An antibody Fv against a Prevotella DUF3244 domain

The surface this antibody covers is a set of strands, bearing both hydrophobic and charged side chains, together with a neighbouring loop near the N-terminus. It belongs to a DUF3244 domain-containing protein from Prevotella sp. P3-122.

Target sequence: MDIYLHFDRTFTELGGVVRTPPAPISVTQSDHVFTFAEYLAGETIEVVSDDTIVYTSIIGEDGTVVVPDDLTGDFTLVLYVGDKMYSAEVEL

Starting Fv: VH: QVQLQESGPGLVKPSQTLSLSCTVSGGSITGSPSFWSWIRQYPGKGLEWIGYIFHNGKTKYNPSLKSRITISQHTSENQFSLKLNSVTVADTAVYYCARLKPDLRDRETTAIWGQGTMVTVSS VL: QSVLTQPPSASGSPGQSVTISCTGTSSFDIDDYYVSWYQHHPGKAPKLIISENNKRPSGVPDRFSGSKSGNTASLTVSGLQAEDEAEYYCSSADSTEGLVFGGGTKLTVL

The predicted pose of the binder on its target:
């Protein structure tokens, strides 16, 4: 399933946002496996529940992140690329 | 509920380094996405942003003060700190620490400030 | 001086409405940025009352409202109460200046 991480207009580097945000980043989700484009290898992701970071990982060289199976329900997936923050709501 | 408390000396001599700590309780400084910020107010004047440290350790500083600022995390003490080098009487102010963040689920911005600490720069 | 201009003072009687303006410059045009508003009672911590131009954080009374048109943002306090007497600051940000505050407006409730 393809999901789109949107640039967070209120959560930029300083909380200020220009009107034209960067394009969303496409990610493929299969169960607890998220597959990113390989150029994103080494970038950090966070899984957030009710404003708490419950998991953090670095995107693998093959573009994959495997989220622990015991995380179930609704979460926010957050990706950091340089000084930019992208997010989407996901179900695990 | 997250709470912030500033601490440090109230009196600093000119040319010295001002060092302040912000102790965070009710939440971890790395446990949620947040800008851990320092802001000051000169007596009878407006607010001036000094800088922040993001929960992941990245910093940004006010360009007018940048050469004199260091903001650091102290994760084991759940604190973040401000060092301001080479102070003058113009740095006399009430110094606030603050957590600035949007709520990712509701996309609501929140801000929680400390009570402030007065720092006087005088001989 | 700040790149955000506010009137230094404003006043109104209990029950009235007051509007406080916040204007950018030609080089810092706030049409392009979100504006926030803070309430500051002397001796206390500042409090965020409006974010993203017009959104009220939880716990802020609905008599506080914000708007923005072009290079000017406005805070309106309706149904004035004695406790609304405070300093009010607009705030914005960009990637170059970082976080900026207006000069502040002292609101007096007559």
């Amino acid at each position: 399933m393809d999901i789109y991480l949107h640039f967070d207009r209120t959560f930029t580097e300083l909380g200020g946002v220009v009107r034209t945000p960067p394009a969303p980043i496409s990610v493929t989700q299969s169960d607890h496996v998220f597959t990113f484009a390989e150029y994103l290898a080494g970038e950090t992701i966070e899984v957030v529940s009710d404003d708490t970071i419950v998991y953090t990982s670095i995107i693998g060289e093959d573009g994959t992140v495997v989220v622990p199976d015991d995380l179930t329900g609704d979460f926010t997936l957050v990706l950091y690329v340089g000084d930019k923050m992208y997010s989407a709501e996901v179900e695990l | 509920q997250v709470q912030l408390q500033e601490s440090g000396p109230g009196l600093v001599k000119p040319s010295q380094t001002l060092s302040l700590s912000c102790t965070v309780s009710g939440g971890s400084i790395t446990g949620s996405p947040s800008f851990w910020s320092w802001i000051r107010q000169y007596p009878g004047k407006g607010l001036e942003w000094i800088g922040y440290i993001f929960h992941n350790g990245k910093t940004k500083y006010n360009p007018s003060l940048k050469s004199r600022i260091t903001i650091s995390q102290h994760t084991s003490e759940n604190q973040f700190s401000l060092k301001l080098n080479s102070v003058t009487v113009a740095d006399t102010a009430v110094y606030y620490c603050a957590r600035l963040k949007p709520d990712l689920r509701d996309r609501e911005t929140t801000a929680i400030w400390g009570q402030g600490t007065m720092v006087t720069v005088s001989s | 001086q700040s790149v955000l201009t506010q009137p230094p003072s404003a006043s109104g009687s209990p029950g009235q409405s007051v509007t406080i303006s916040c204007t950018g410059t030609s080089s810092f045009d706030i049409d392009d940025y979100y504006v926030s508003w803070y309430q500051h009672h002397p001796g206390k911590a500042p409090k965020l009352i409006i974010s993203e131009n017009n959104k009220r954080p939880s716990g802020v009374p609905d008599r506080f409202s914000g708007s923005k048109s072009g290079n000017t943002a406005s805070l309106t306090v309706s149904g004035l109460q004695a406790e609304d007497e405070a300093e009010y600051y607009c705030s914005s940000a960009d990637s170059t200046e970082g976080l900026v505050f207006g000069g502040g407006t002292k609101l007096t409730v007559l």

Binder residues are marked VH or VL and numbered sequentially along each chain, not by an antibody scheme; unmarked residues are the target's. All structures and binding effects here are model predictions, and experiments might show something different. The starting Fv serves as the current lead until a variant betters it.

Round 1 makes VH p.Ser32Thr in CDR-H1, and by the model the variant is about as likely to bind as the current lead. Serine rests against Asp51; threonine keeps that contact and hydrogen bonds to the Asp51 backbone in a shifted pose. The extra methyl group seems tolerated without being useful, and serine stays.

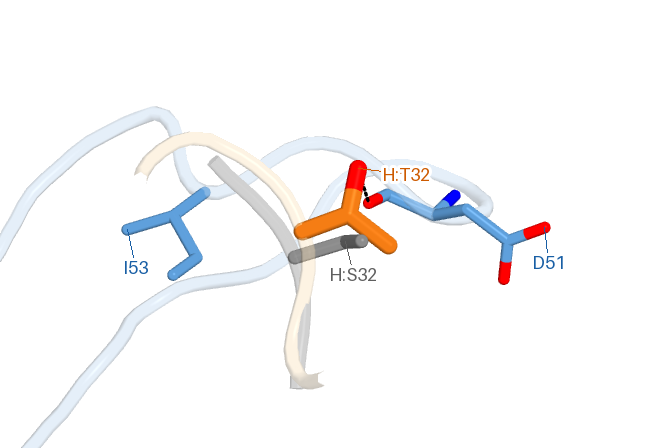
VH p.Ser32Thr near Asp51 and Ile53, with the old side chain in gray, the new one in orange and target residues in blue. Only one of the repeated predictions is pictured each time, with dashes for its possible hydrogen bonds; a bond that most other predictions lack is treated as absent in the text.

Round 2 pairs VH p.His55Arg in CDR-H2 with VL p.Tyr34Gln in CDR-L1. The model makes binding much less likely, and the pair is dropped. VH His55 hydrogen bonds to Glu46, while VL Tyr34 lies against Arg9, Thr10 and Val17. The variant cannot be placed reliably, so its contacts are unknown. Arginine may be too long for the histidine's place, or glutamine a poor substitute for an aromatic face.

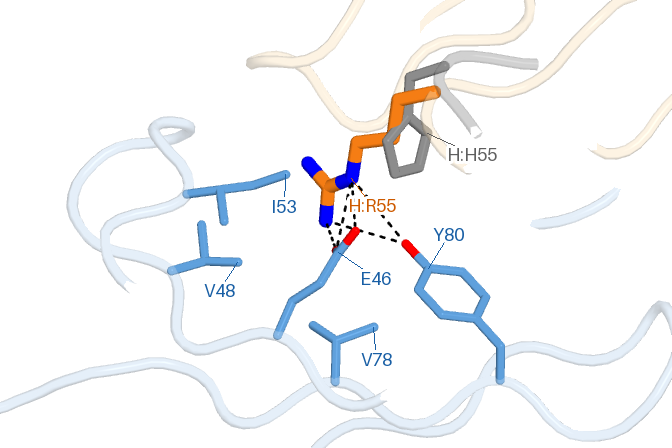
VH p.His55Arg with Glu46, Val48, Ile53, Val78 and Tyr80.

Round 3 combines VH p.Gly31Asp in CDR-H1, VH p.Arg99Pro in CDR-H3 and VL p.Asp31Phe in CDR-L1. Binding becomes far less likely, by the model, and none is kept. In the current lead, VH Gly31 forms a backbone hydrogen bond with Ile53, VH Arg99 grazes Asp51 and VL Asp31 makes a salt bridge with Arg19. No dependable pose emerges for the variant. Proline could distort the base of CDR-H3, though the three effects cannot be separated.

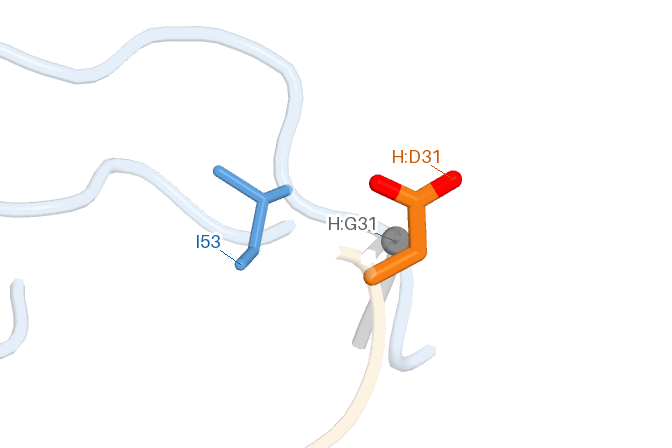
VH p.Gly31Asp beside Ile53.

In round 4, VL p.Asp31Arg and the CDR-L3 replacement VL p.Asp94Phe leave the modelled likelihood of binding essentially unchanged. The salt bridge to Arg19 gives way to two positive charges close together, while VL position 94 has no lasting target contact with either residue. That salt bridge therefore looks dispensable, perhaps because water screens it. The current lead stands.

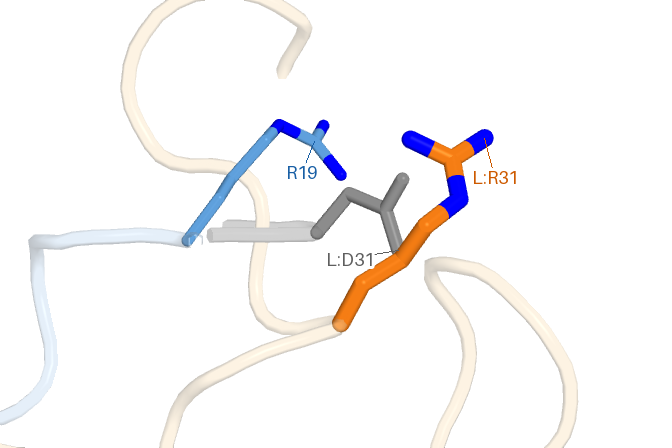
VL p.Asp31Arg beside Arg19.

Round 5 introduces VH p.Ser32His, VH p.His55Tyr and, in CDR-H3, VH p.Pro102Tyr. This variant is much less likely to bind, by the model, and is set aside. The original residues meet Asp51, Glu46 and the Thr10–Phe11 stretch, respectively, and their successors yield no trustworthy pose. Three larger rings may overcrowd the interface. Both variants lacking VH His55 have now fared poorly, although each carries other replacements.

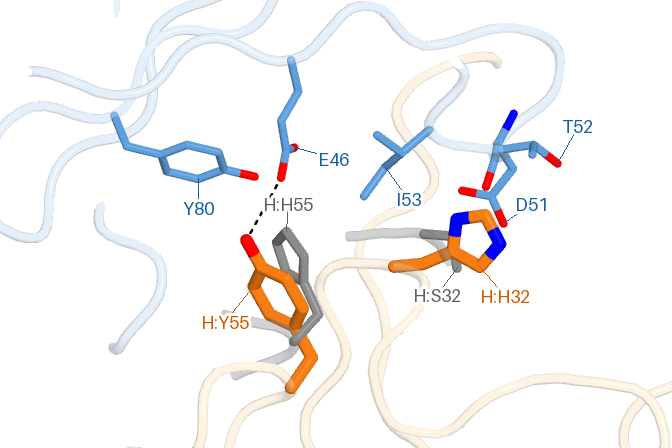
VH p.His55Tyr and VH p.Ser32His with Glu46, Asp51, Thr52, Ile53 and Tyr80.

Round 6 brings VH p.Phe35Tyr in CDR-H1 and VH p.Leu100Tyr in CDR-H3, giving a design the model finds more likely to bind. VH Tyr35 retains phenylalanine's contacts with Phe11 and Leu14 and also reaches Thr10 and Met85. VH Tyr100 lies against Leu14, where leucine had no consistent partner. Together the rings plausibly bury more of the loop's hydrophobic side chains, and both enter the current lead.

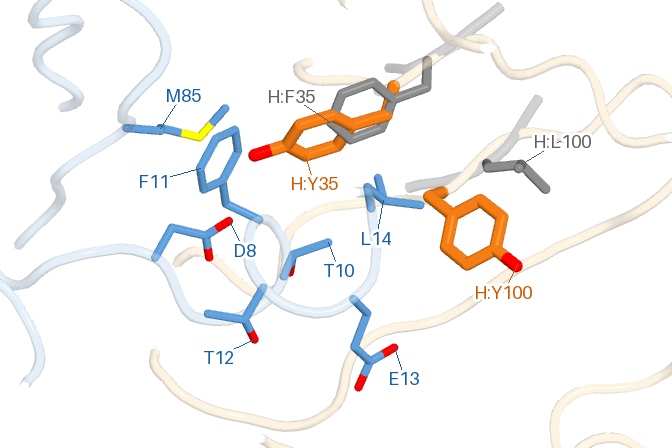
VH p.Phe35Tyr and VH p.Leu100Tyr with Thr10, Phe11, Leu14, Met85 and their neighbours.

With VH p.Pro33Tyr in CDR-H1 and VL p.Lys55Asp in CDR-L2, round 7 is less likely to bind, by the model. Proline sits on Val48 and Ile53, whereas tyrosine meets Val78 and Met85 in a displaced pose. New hydrogen bonds reach the backbone of Phe11 and Thr12, but VH Ser32 loses a hydrogen bond to Asp51 and VH Arg99 a salt bridge to it. The VL replacement removes a positive charge near Arg9, which ought to help, so the bulky ring is the likelier cause. Neither is retained.

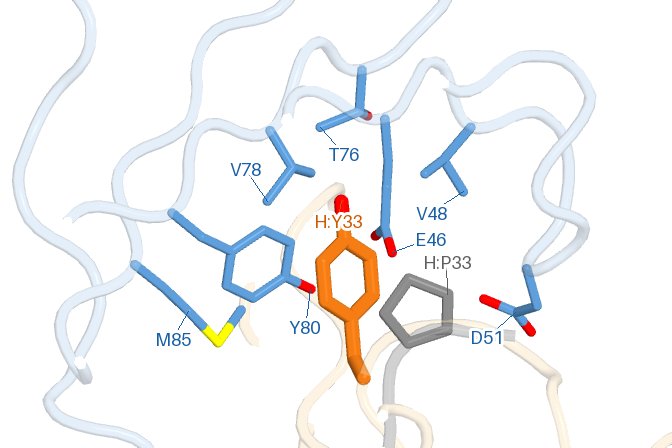
VH p.Pro33Tyr among Val48, Asp51, Val78, Met85 and nearby residues.

Round 8 tests VH p.Asp103Gln alone, in CDR-H3, and the predicted chance of binding rises. Aspartate only brushes Asp8 and Thr10, glutamine only brushes Asp8 and Arg9, and VH His55 loses a hydrogen bond to Tyr80. These contacts do not explain the gain, though removing a negative charge near Asp8 may contribute. Glutamine is carried forward.

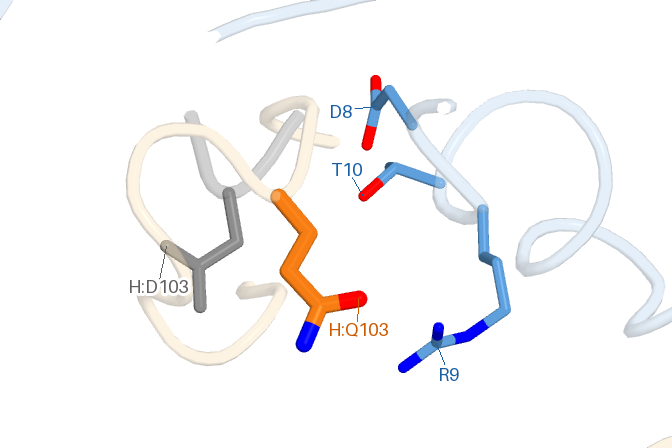
VH p.Asp103Gln near Asp8, Arg9 and Thr10.

Round 9, VL p.Ser91Leu in CDR-L3, makes binding less likely in the model. Neither residue holds a contact with the target. Even so, VL Asp32 gains a contact with Arg19, VH Ser32 and VH Arg99 lose their polar links to Asp51, and VH Tyr35 leaves Thr10. The larger side chain may act indirectly, by disturbing packing within the Fv. Serine remains.

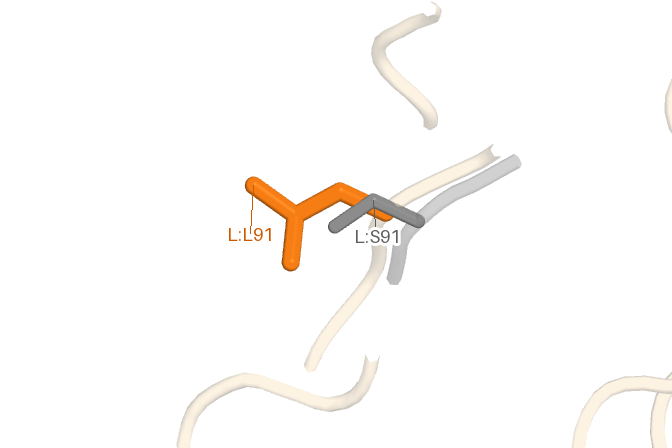
VL p.Ser91Leu, with the old binder laid onto the new pose and no target residue close enough to draw.

Round 10 makes VL p.Leu99Arg, also in CDR-L3, with no appreciable change in how likely the model finds binding. Leucine has no regular partner, while arginine hydrogen bonds to the backbone of Thr12 and Glu13 and lies along Glu13. Elsewhere, VH His55 regains Tyr80, but VH Leu104 leaves Thr76 and VL Tyr34 leaves Arg9. Gains and losses may cancel, and the current lead keeps leucine.

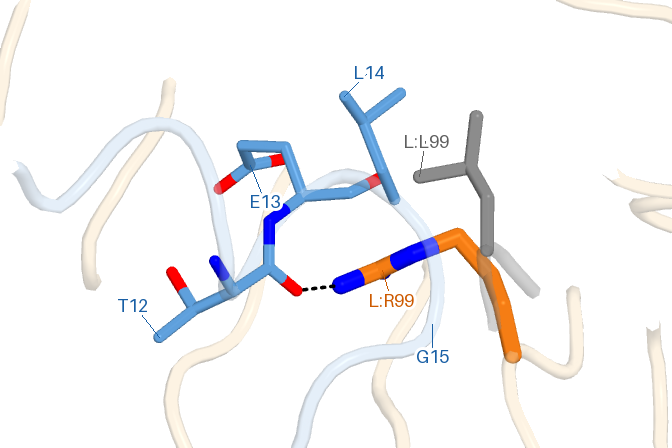
VL p.Leu99Arg beside Thr12, Glu13, Leu14 and Gly15.

Round 11 exchanges two prolines, through VH p.Pro33Ile and VH p.Pro102Ile, and the result is more likely to bind, by the model. VH Ile33 gives up Val48 but keeps Ile53, which the tyrosine of round 7 did not, and adds Val78 and Met85. VH Ile102 keeps proline's contact with Met85 and adds Arg9. As the pose shifts, VH Ser32 leaves Asp51 and VH Tyr52 hydrogen bonds to the Thr12 backbone. Branched aliphatic side chains seem to suit this hydrophobic strand surface, and the pair is adopted.

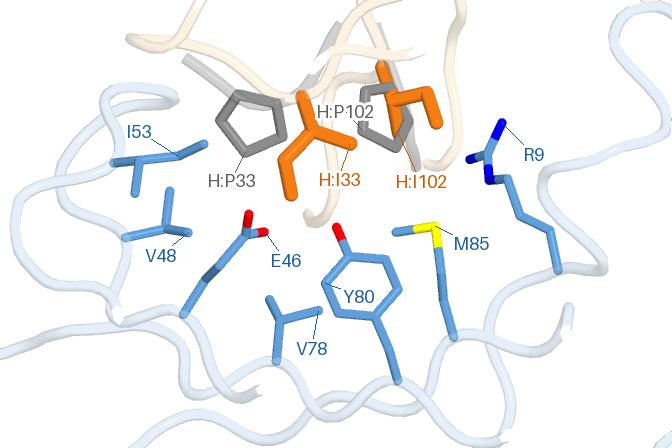
VH p.Pro33Ile and VH p.Pro102Ile with Arg9, Val48, Ile53, Val78, Met85 and their neighbours.

Round 12 applies VH p.Phe54Ile in CDR-H2 and VH p.Leu104Ser in CDR-H3. By the model, binding is far less likely, so both are discarded. Isoleucine still meets Phe11 and Tyr80, as phenylalanine does, but serine only skims Thr76, where leucine covers both Val48 and Thr76, and the pose moves. Uncovering that patch is the more obvious explanation, although losing aromatic packing at VH position 54 could also matter.

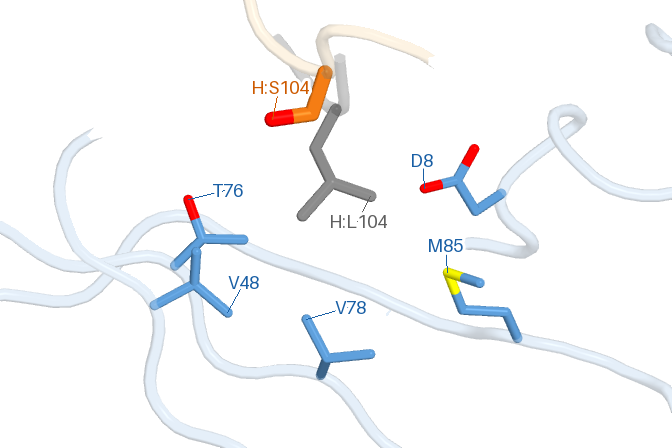
VH p.Leu104Ser with Asp8, Val48, Thr76, Val78 and Met85.

Round 13 alters CDR-H3 with VH p.Lys101Glu, VH p.Arg105Lys and VH p.Arg107Ser, and the model rates the design more likely to bind. VH position 101 is marginal to Asp51 before and after, and VH Lys105 lacks arginine's salt bridge with Glu89. VH Ser107 lightly touches Asp8 and Arg9, ending a close approach of like charges with Arg9, which now hydrogen bonds to VH Thr109. Relief of that repulsion is a reasonable but untested explanation. All three join the current lead.

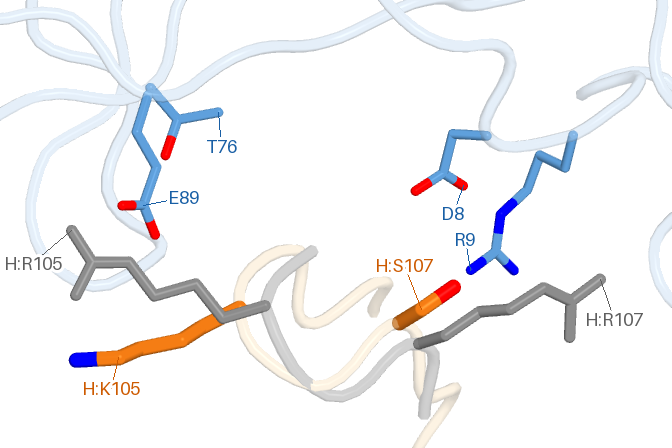
VH p.Arg105Lys and VH p.Arg107Ser with Asp8, Arg9, Thr76 and Glu89.

In round 14, VH p.Gly31Lys accompanies two CDR-H3 replacements, VH p.Glu108Gln and VH p.Thr109Ile. Binding is more likely, by the model, and all are kept. VH Lys31 preserves the backbone hydrogen bond with Ile53, so glycine is not required, and VH position 108 remains at the fringe of Arg9. VH Ile109 packs against Arg9 in place of threonine's hydrogen bond. VH Ile33 loses Met85, but VL Ala93 gains Gly16 and VL Glu97 forms a backbone hydrogen bond with Leu14. A closer fit around the target loop may underlie the gain.

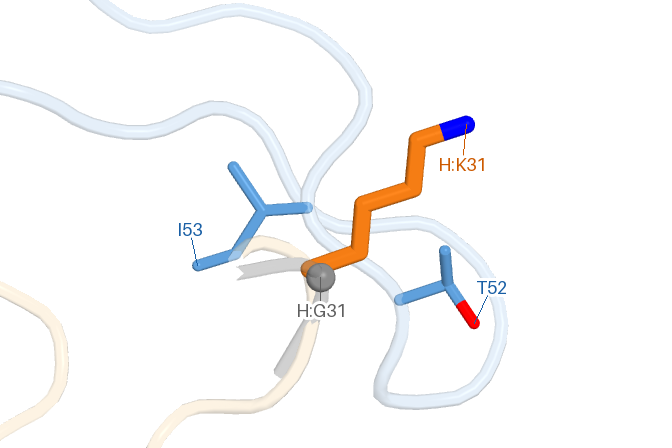
VH p.Gly31Lys beside Thr52 and Ile53.

Round 15 joins VH p.Leu104Asn and VH p.Ile109Gln with VL p.Glu97Phe in CDR-L3. The variant is much less likely to bind, by the model, and the current lead is unchanged. VH Asn104 trades leucine's packing on Val48, Thr76 and Val78 for a backbone hydrogen bond with Asp51. VH Gln109 makes only glancing contacts with Arg9, Leu14 and Gly15, and VL Phe97 loses glutamate's hold on Thr12, Glu13 and Leu14. Any of these could hurt, but a polar residue at VH position 104 again accompanies a large fall.

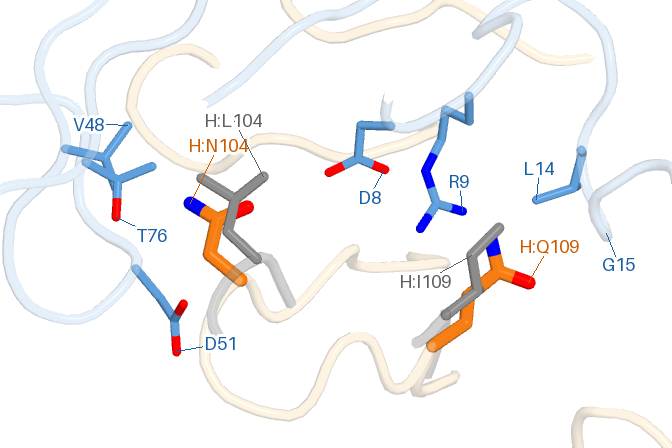
VH p.Leu104Asn and VH p.Ile109Gln with Arg9, Val48, Asp51, Thr76 and nearby residues.

The best design overall is that of round 14, which carries the replacements from rounds 6, 8, 11, 13 and 14, all in VH. By the model, it is far more likely to bind than the starting Fv, and its interface is predicted with confidence.

Final Fv: VH: QVQLQESGPGLVKPSQTLSLSCTVSGGSITKSISYWSWIRQYPGKGLEWIGYIFHNGKTKYNPSLKSRITISQHTSENQFSLKLNSVTVADTAVYYCARYEIQLKDSQITAIWGQGTMVTVSS VL: QSVLTQPPSASGSPGQSVTISCTGTSSFDIDDYYVSWYQHHPGKAPKLIISENNKRPSGVPDRFSGSKSGNTASLTVSGLQAEDEAEYYCSSADSTEGLVFGGGTKLTVL

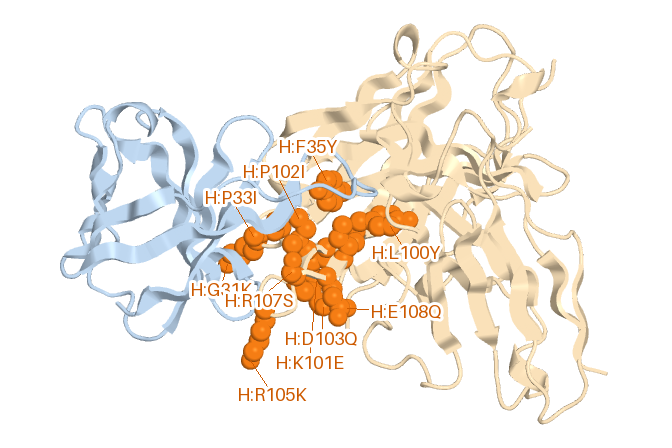
The final complex, with the target in pale blue, the binder in pale orange and side chains that differ from the start as orange spheres.

For this target, the predictions favor aliphatic side chains on the strands and aromatic ones around the loop. VH Leu104 covers Val48, Thr76 and Val78, VH Ile33 meets Ile53, and VH Ile102 and VH Ile109 pack against Arg9, the former also reaching Met85. Tyrosines at VH positions 35, 52 and 100 gather around Leu14, while VH Phe54 lies against Phe11 and Tyr80. VL Tyr34 follows Gly16 to Val18.

Among polar contacts, the favored design keeps VH His55 on Glu46, VL Glu52 paired with Arg9, and backbone hydrogen bonds from VH position 31 to Ile53 and VL position 97 to Leu14. Near Asp8 and Arg9, it uses neutral polar residues at VH positions 103 and 107. The predictions argue against polar residues at VH position 104, large rings at VH positions 33 and 102, and leucine at VL position 91. Only the last of these is tested alone, so the others remain inferences from combined replacements.